# A nanobody against an ArsR-type helix-turn-helix protein

The starting design is a nanobody (VHH) that rests on its target, an HTH arsR-type domain-containing protein, mainly through CDR2 and CDR3. Nothing here is measured in a laboratory: the structures are predicted, and each effect is judged from the computed interface.

Target sequence: MDQPDFFKCLSDPTRLDILKIVLAQGNVCVCEITEALNLSQPKISRHLALLRNLSILLDQRKGQWVYYRLNPELPEWANAVLNIIAAQTANSVVGRSDLIQINSCCE

Starting nanobody: QVQLQESGGGLVQPGGSLRLSCAASGFTSSIVSERWYRQAPGEEREFVAFIQVASGITNYADSVKGRFTISRDNGKNTLYLQMNSLKPEDTAVYFCVAEDRDWKDSWGQGTQVTVSS

The predicted pose of the binder on its target:
Amino acid sequence: MDQPDFFKCLSDPTRLDILKIVLAQGNVCVCEITEALNLSQPKISRHLALLRNLSILLDQRKGQWVYYRLNPELPEWANAVLNIIAAQTANSVVGRSDLIQINSCCE
Amino acid sequence: QVQLQESGGGLVQPGGSLRLSCAASGFTSSIVSERWYRQAPGEEREFVAFIQVASGITNYADSVKGRFTISRDNGKNTLYLQMNSLKPEDTAVYFCVAEDRDWKDSWGQGTQVTVSS
């Protein structure tokens, strides 16, 4: 993954918000992301596919739900950028873990 | 498989400090992230703190921000929770949880923290 592709992917406000949620929670399912951002699941899934195609996020099916987490093998420069983003979102609505409730849609 | 063992819990006065440890054994190189949860009697389990191993990214529940610090000694495969300015509402059983590369969660058995005068 080269740096221009990484930054181009992050330049979208929805993908950036998705990343902030994943960085705050570590492991989230698609329904939790749709509830946190109040967006439709097809829109969220399209953005998640872009993040997955660059291997920024990894996905896993657990039953009927798809979960996402940060790729643990990202290069150090990418981790450094994501650290800055995570630090800036520590008190934002999308980055506050106590505002993102585990709900019945994901069990 | 990863096995986790918490230690460091106990009785402490309000305003005091404790440091919890969570020692990991087994396939510890497979661990990608770790968390602390807590559960008070009759309540649901509550997220406390999170760390990603490779990036060092951390996050905290608002109720503990500024008072608790999560950290990890990668060489010893040990997770820590430094708890300062403890309050009676911090009284709970604290659990460490590790997520591995296969998306499996491993849980410790928990360590009791009691904050009481």

Numbering is sequential along each chain and follows no antibody scheme. CDR2 lies against the target's Ala24 and Gly26 and the helix bearing Asn79 and Asn83. In CDR3, Glu99 forms a salt bridge with target Arg69, while Trp103 covers the strands containing Leu58 and Tyr67. Each variant is compared with the parent sequence, the best design up to that point.

## 1. Ser55Thr/Glu99Gln

Ser55 in CDR2 touches target Asn79 and makes a backbone hydrogen bond to Asn83. Glu99 in CDR3 hydrogen-bonds to target Asn27 and pairs with Arg69. The double replacement is predicted to weaken binding greatly, leaving no reliable pose. Glutamine cannot form the salt bridge, a plausible cause, but threonine may share the blame.

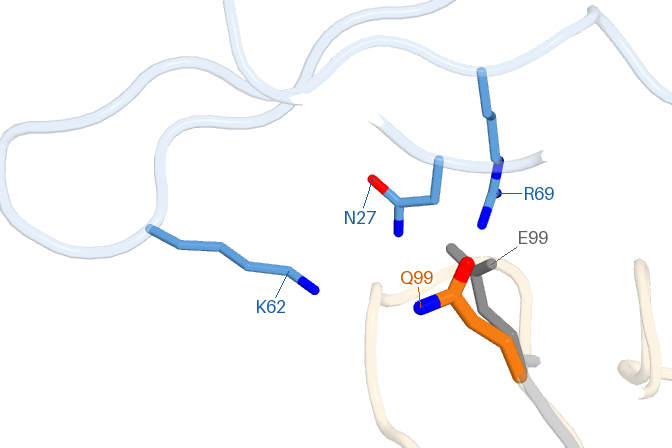
Glu99Gln, laid onto the parent's pose, with the old side chain in gray, the new one in orange and target Asn27, Lys62 and Arg69 in blue. Only one of the repeated predictions is pictured each time, with dashes for its possible hydrogen bonds; a bond that most other predictions lack is treated as absent in the text.

## 2. Glu99Ser

Here Glu99, the partner of target Asn27 and Arg69, changes alone. The variant ranks far lower and cannot be placed with confidence. Serine is short and uncharged, so the site probably needs glutamate's reach, its charge or both.

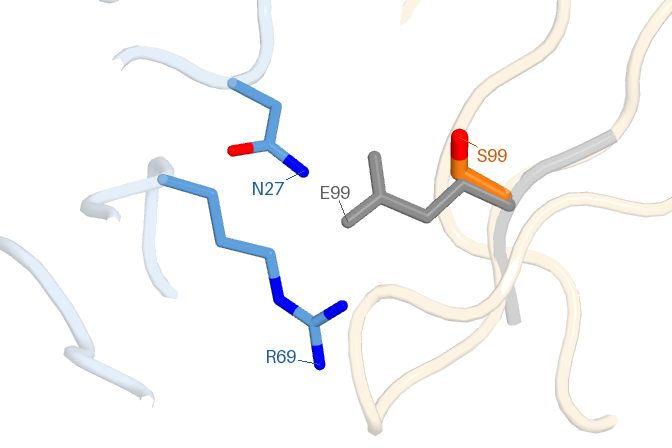
Glu99Ser, laid onto the parent's pose, beside target Asn27 and Arg69.

## 3. Gln52Tyr

Gln52 in CDR2 only grazes target Leu70. Tyrosine is predicted to strengthen binding and enters the parent sequence. It lies against target Leu23, Gly26 and Leu70 and hydrogen-bonds to the backbone of Val22, Gly26 and Leu70, while the nanobody's Val32 gains contact with target Arg69. The ring likely fills a greasy, underused space, with the hydroxyl serving its polar edge.

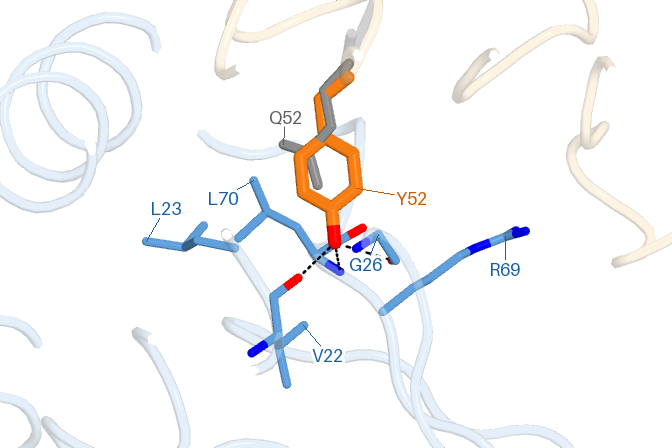
Gln52Tyr with target Val22, Leu23, Gly26, Arg69 and Leu70.

## 4. Phe50Leu/Gly56Ala

In CDR2, Phe50 rests on target Gly26, and Gly56 brushes target Asn83. Predicted binding is about the same, so the parent stays. Leu50 meets Gln25 instead, and Ala56 remains peripheral. Tyr52 trades its hydrogen bond to target Leu70 for one to Leu23, and Val32 and Ile57 lose touch with target Arg69 and Ala86, respectively. Leucine may preserve enough nonpolar bulk to stand in for the ring.

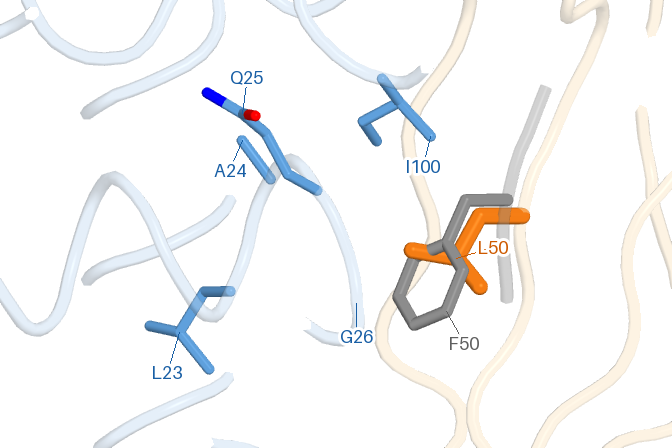
Phe50Leu with target Leu23, Ala24, Gln25, Gly26 and Ile100.

## 5. Phe50Ser

A small polar side chain replaces the ring that covers target Gly26. This variant is predicted to bind much worse. Ser50 hardly reaches target Leu23 and Ala24, Tyr52 loses its hold on Gly26, and Val32 leaves Arg69. In this pose, serine appears to leave a gap that loosens its neighbors.

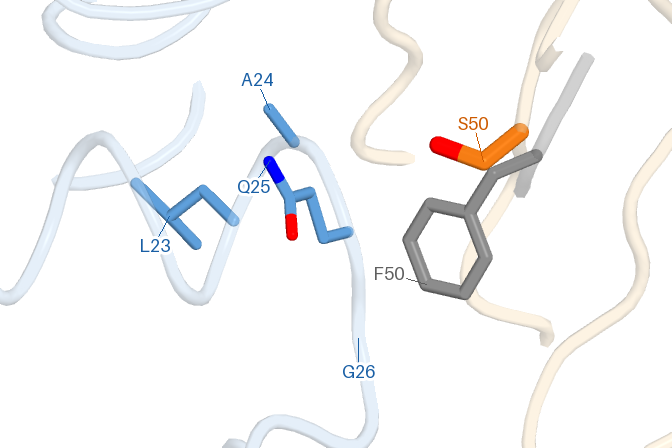
Phe50Ser with target Leu23, Ala24, Gln25 and Gly26.

## 6. Phe50Ser/Asp105Asn

The same replacement over target Gly26 is now paired with one at Asp105, a CDR3 residue with no steady target contact. The pair ranks higher and becomes the parent sequence.

The pose shifts. Asn105 hydrogen-bonds to target Asn27, and Ser50 to the backbone of Leu23. The nanobody's Arg35 bonds to the backbone of target Ala24 and lies along Gln25, and framework Phe47 meets Ala24. In exchange, Val32 leaves target Arg69 and Pro72, and Tyr52 loses its bond to Gly26. Since Ser50 alone fares poorly, Asn105 makes the difference in this pairing. Its neutral amide, able to donate hydrogen bonds as well as accept them, may favor a position in which serine finds a partner.

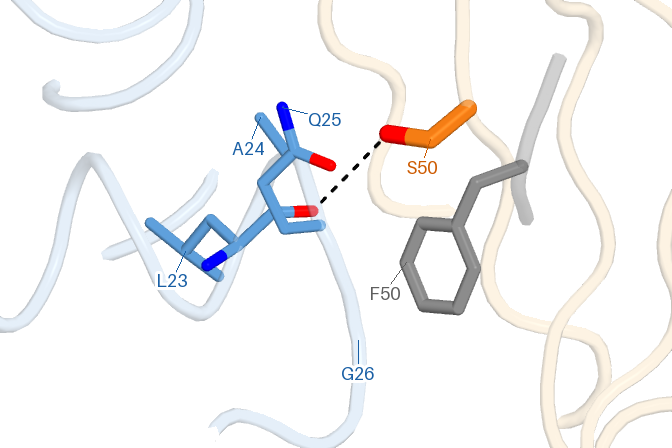
Phe50Ser in the double variant, with target Leu23, Ala24, Gln25 and Gly26.

## 7. Arg35His

Arg35 in CDR1 hydrogen-bonds to the backbone of target Ala24 and contacts Gln25. With histidine, predicted binding is far weaker and no credible pose emerges. Carbonyls near a helix end suit a long, positive hydrogen-bond donor, and the shorter, mostly neutral histidine is probably a poor substitute.

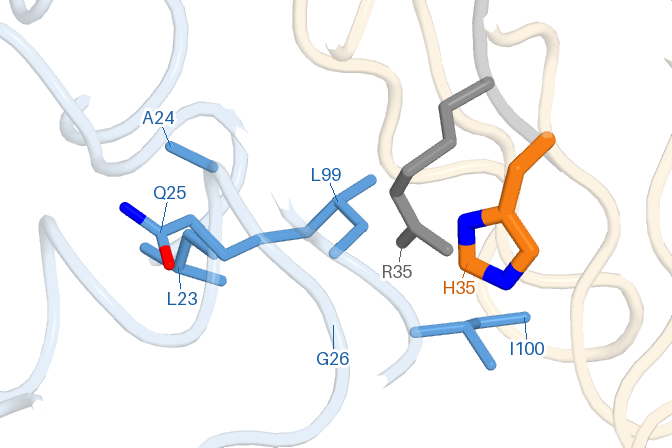
Arg35His with target Leu23, Ala24, Gln25, Gly26, Leu99 and Ile100.

## 8. Ser55Trp

Ser55 sits against Asn79 on the target helix. The tryptophan variant ranks far lower. The ring keeps that contact and adds target Glu76, and the nanobody's Glu99 gains a hydrogen bond to target Asn27, so the contacts do not explain the drop. A bulky ring may simply fit this polar surface badly.

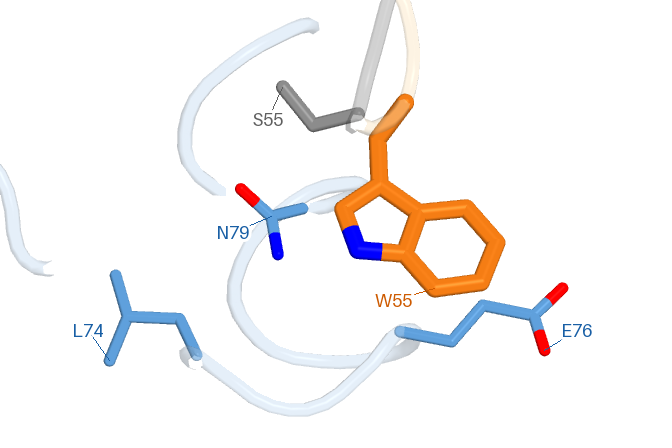
Ser55Trp with target Leu74, Glu76 and Asn79.

## 9. Ile57His

Ile57 in CDR2 nestles among target Leu23, Asn79 and Asn83. Histidine is predicted to weaken binding sharply, and the placement becomes uncertain. A flat, polar ring presumably cannot reproduce the fit of a branched hydrocarbon between two helices.

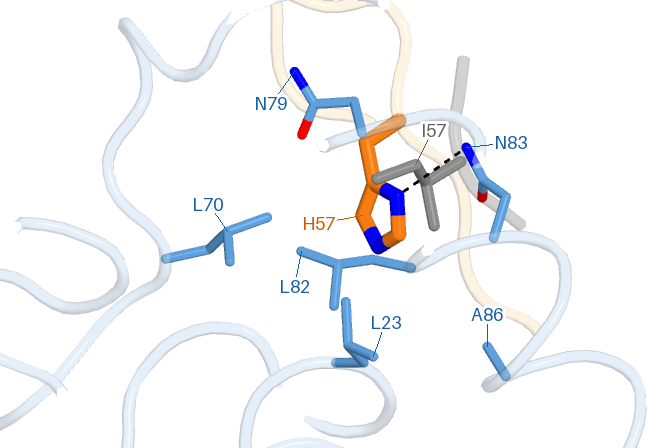
Ile57His with target Leu23, Leu70, Asn79, Leu82, Asn83 and Ala86.

## 10. Asn59Met

Asn59 in CDR2 touches target Ala24 and Ala86. The methionine variant is predicted to bind better and is carried forward. Met59 keeps both contacts and extends to target Lys20 and Leu23. The nanobody's Arg35 also gains contact with target Ala24, and Glu99 adds a contact with Gly26 and a hydrogen bond to Asn27. A flexible nonpolar chain likely suits these methyl groups and aliphatic surfaces better than an amide does.

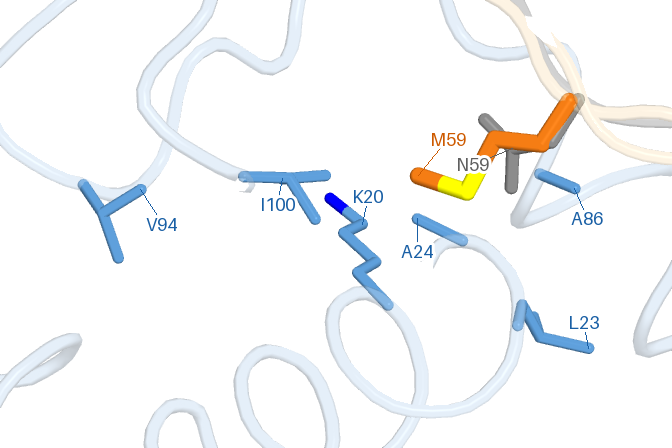
Asn59Met with target Lys20, Leu23, Ala24, Ala86, Val94 and Ile100.

## 11. Ser50Arg

Ser50 hydrogen-bonds to the backbone of target Leu23 and touches Ala24. Arginine here ranks far lower. It bonds to the backbone of target Ala24 and Gln25 and contacts Gln25 and Gly26, but Arg35 loses its grip on Ala24 and Gln25. The two arginines seem to compete for one site, and new contacts from Val32 to target Pro72 and Ile57 to target Leu82 do not compensate.

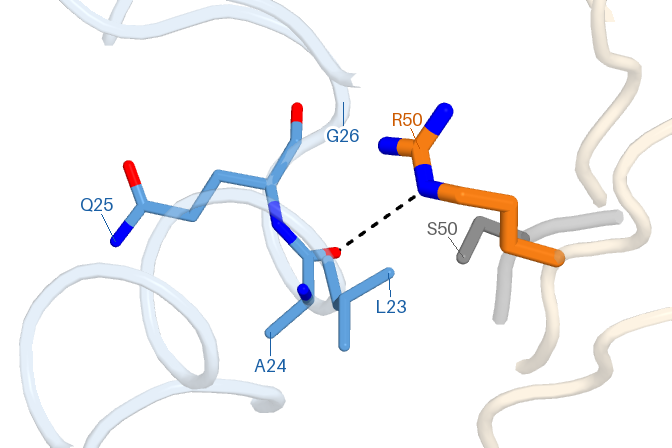
Ser50Arg with target Leu23, Ala24, Gln25 and Gly26.

## 12. Ser55Ala

This replacement removes the hydroxyl from the serine beside target Asn79. Predicted binding is essentially unchanged, and the parent keeps Ser55. Alanine still touches Asn79; Ile57 picks up target Leu82, while Glu99 loses Gly26. Taken with the tryptophan result, this suggests that small size matters more than the hydroxyl.

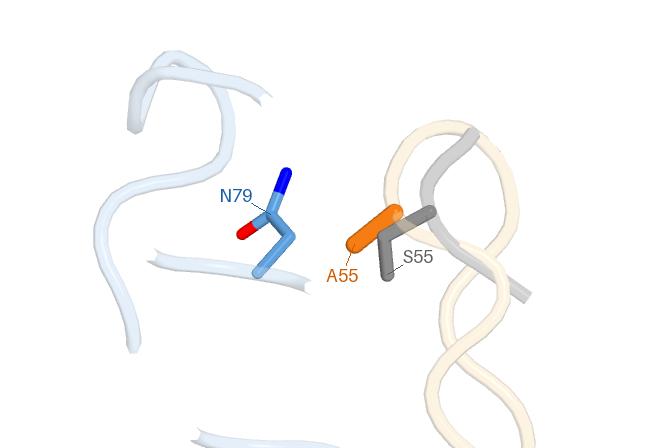
Ser55Ala beside target Asn79.

## 13. Ser50Phe

The original phenylalanine returns in place of the serine that contacts target Leu23 and Ala24. The reversal is predicted to weaken binding greatly and yields no dependable pose. With Asn105 and Met59 present, the shifted interface may lack room for the ring, and serine's hydrogen bond is forfeited too. Which residue suits this position evidently depends on the rest of the sequence.

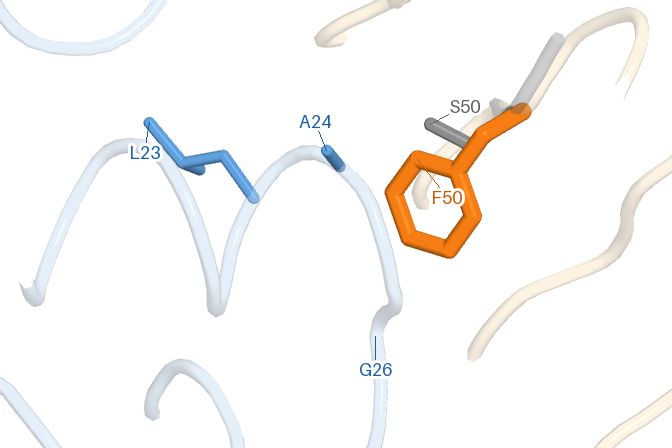
Ser50Phe with target Leu23, Ala24 and Gly26.

## 14. Thr58Ser/Trp103Asn

Thr58 in CDR2 makes a backbone hydrogen bond to target Asn83. Trp103 makes backbone bonds to target Asn27 and Lys62 and contacts Asn27, Leu58, Asp59, Gln60, Tyr67, Tyr68 and Arg69. The variant ranks far lower, with no trustworthy placement. Losing the broad indole ring is the likelier cause, since serine could keep threonine's backbone bond, but neither replacement is tested alone.

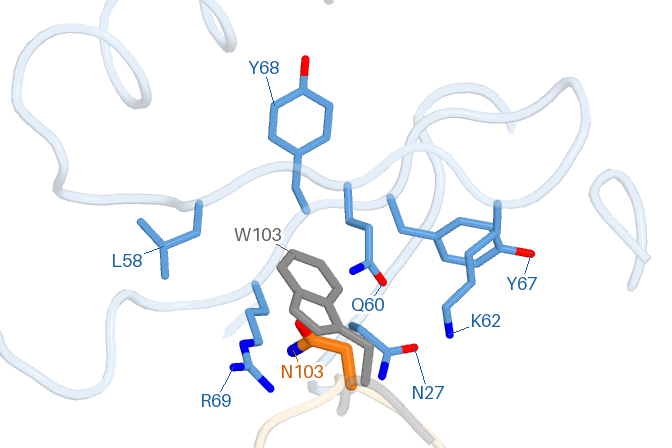
Trp103Asn, laid onto the parent's pose, with target Asn27, Leu58, Gln60, Lys62, Tyr67, Tyr68 and Arg69.

## 15. Glu99Leu

Glu99 now touches target Gly26, hydrogen-bonds to both the backbone and side chain of Asn27, and pairs with Arg69. The leucine variant is predicted to bind far worse and finds no convincing pose. Leucine offers bulk without polar groups, which, together with the serine and glutamine variants, points to the carboxylate as the feature that matters.

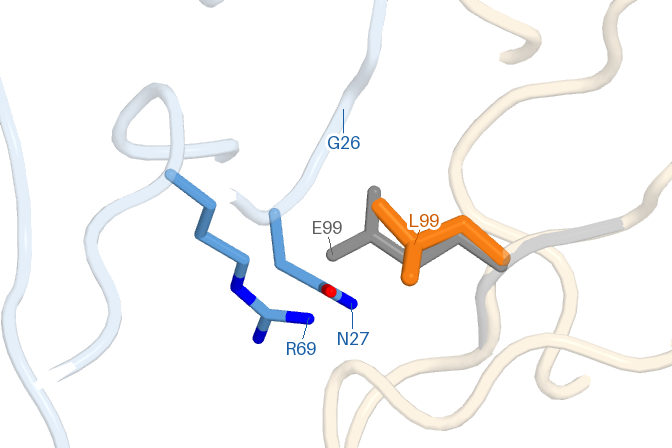
Glu99Leu, laid onto the parent's pose, with target Gly26, Asn27 and Arg69.

## 16. Arg35Leu/Gly56Asp

Arg35 lies against target Ala24 and Gln25 and bonds to the Ala24 backbone, whereas Gly56 has no lasting target contact. Together the replacements rank far lower, and the complex cannot be modelled confidently. Leucine's side chain cannot donate the hydrogen bond, which fits the histidine result, though aspartate could also disturb the CDR2 loop.

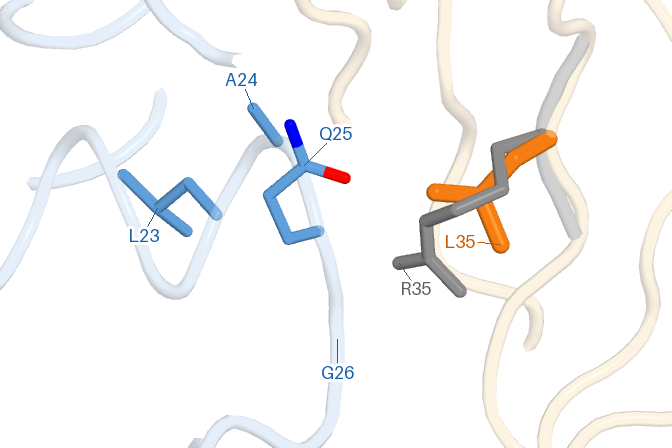
Arg35Leu, laid onto the parent's pose, with target Leu23, Ala24, Gln25 and Gly26.

## What the target wants from a binder

The best design is variant 10, which carries Phe50Ser/Gln52Tyr/Asn59Met/Asp105Asn. It ranks far higher than the starting nanobody, and its interface is predicted with confidence.

Final nanobody: QVQLQESGGGLVQPGGSLRLSCAASGFTSSIVSERWYRQAPGEEREFVASIYVASGITMYADSVKGRFTISRDNGKNTLYLQMNSLKPEDTAVYFCVAEDRDWKNSWGQGTQVTVSS

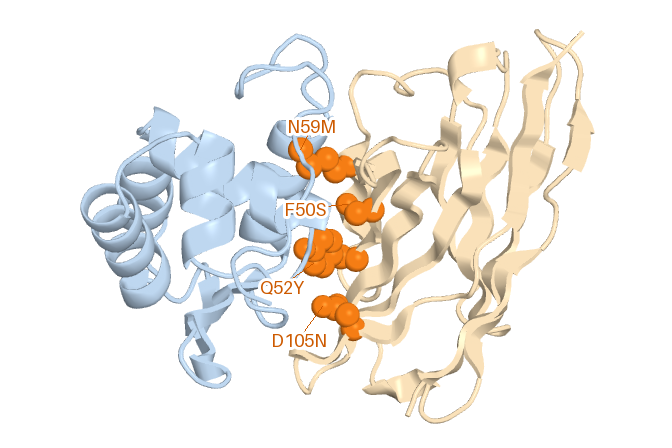
The final complex, with the target in pale blue, the nanobody in pale orange and the side chains that differ from the start as orange spheres.

The predictions favor a binder that supplies hydrogen bonds to the helix end and loop from target Val22 to Asn27. Tyr52, Ser50 and Arg35 engage the backbone of Val22, Leu23 and Ala24, respectively, while framework Tyr37 bonds to Gln25 and Asn105 to Asn27. Ser50 is favored only in the shifted pose that accompanies Asn105.

Around these bonds, the predictions favor well-fitted nonpolar surface: the Tyr52 ring against target Leu23 and Leu70, Met59 between Leu23, Ala24 and Ala86, and Ile57 along the Asn79 helix. CDR3 does best with glutamate at position 99, facing target Asn27 and Arg69. Trp103 across the strands is probably worth keeping too, although its contribution is not isolated.

The changes to avoid, by these predictions, are removing the charge at nanobody position 99, shortening Arg35, putting a polar ring at 57, and adding bulk at 55 or, once the pose has shifted, at 50.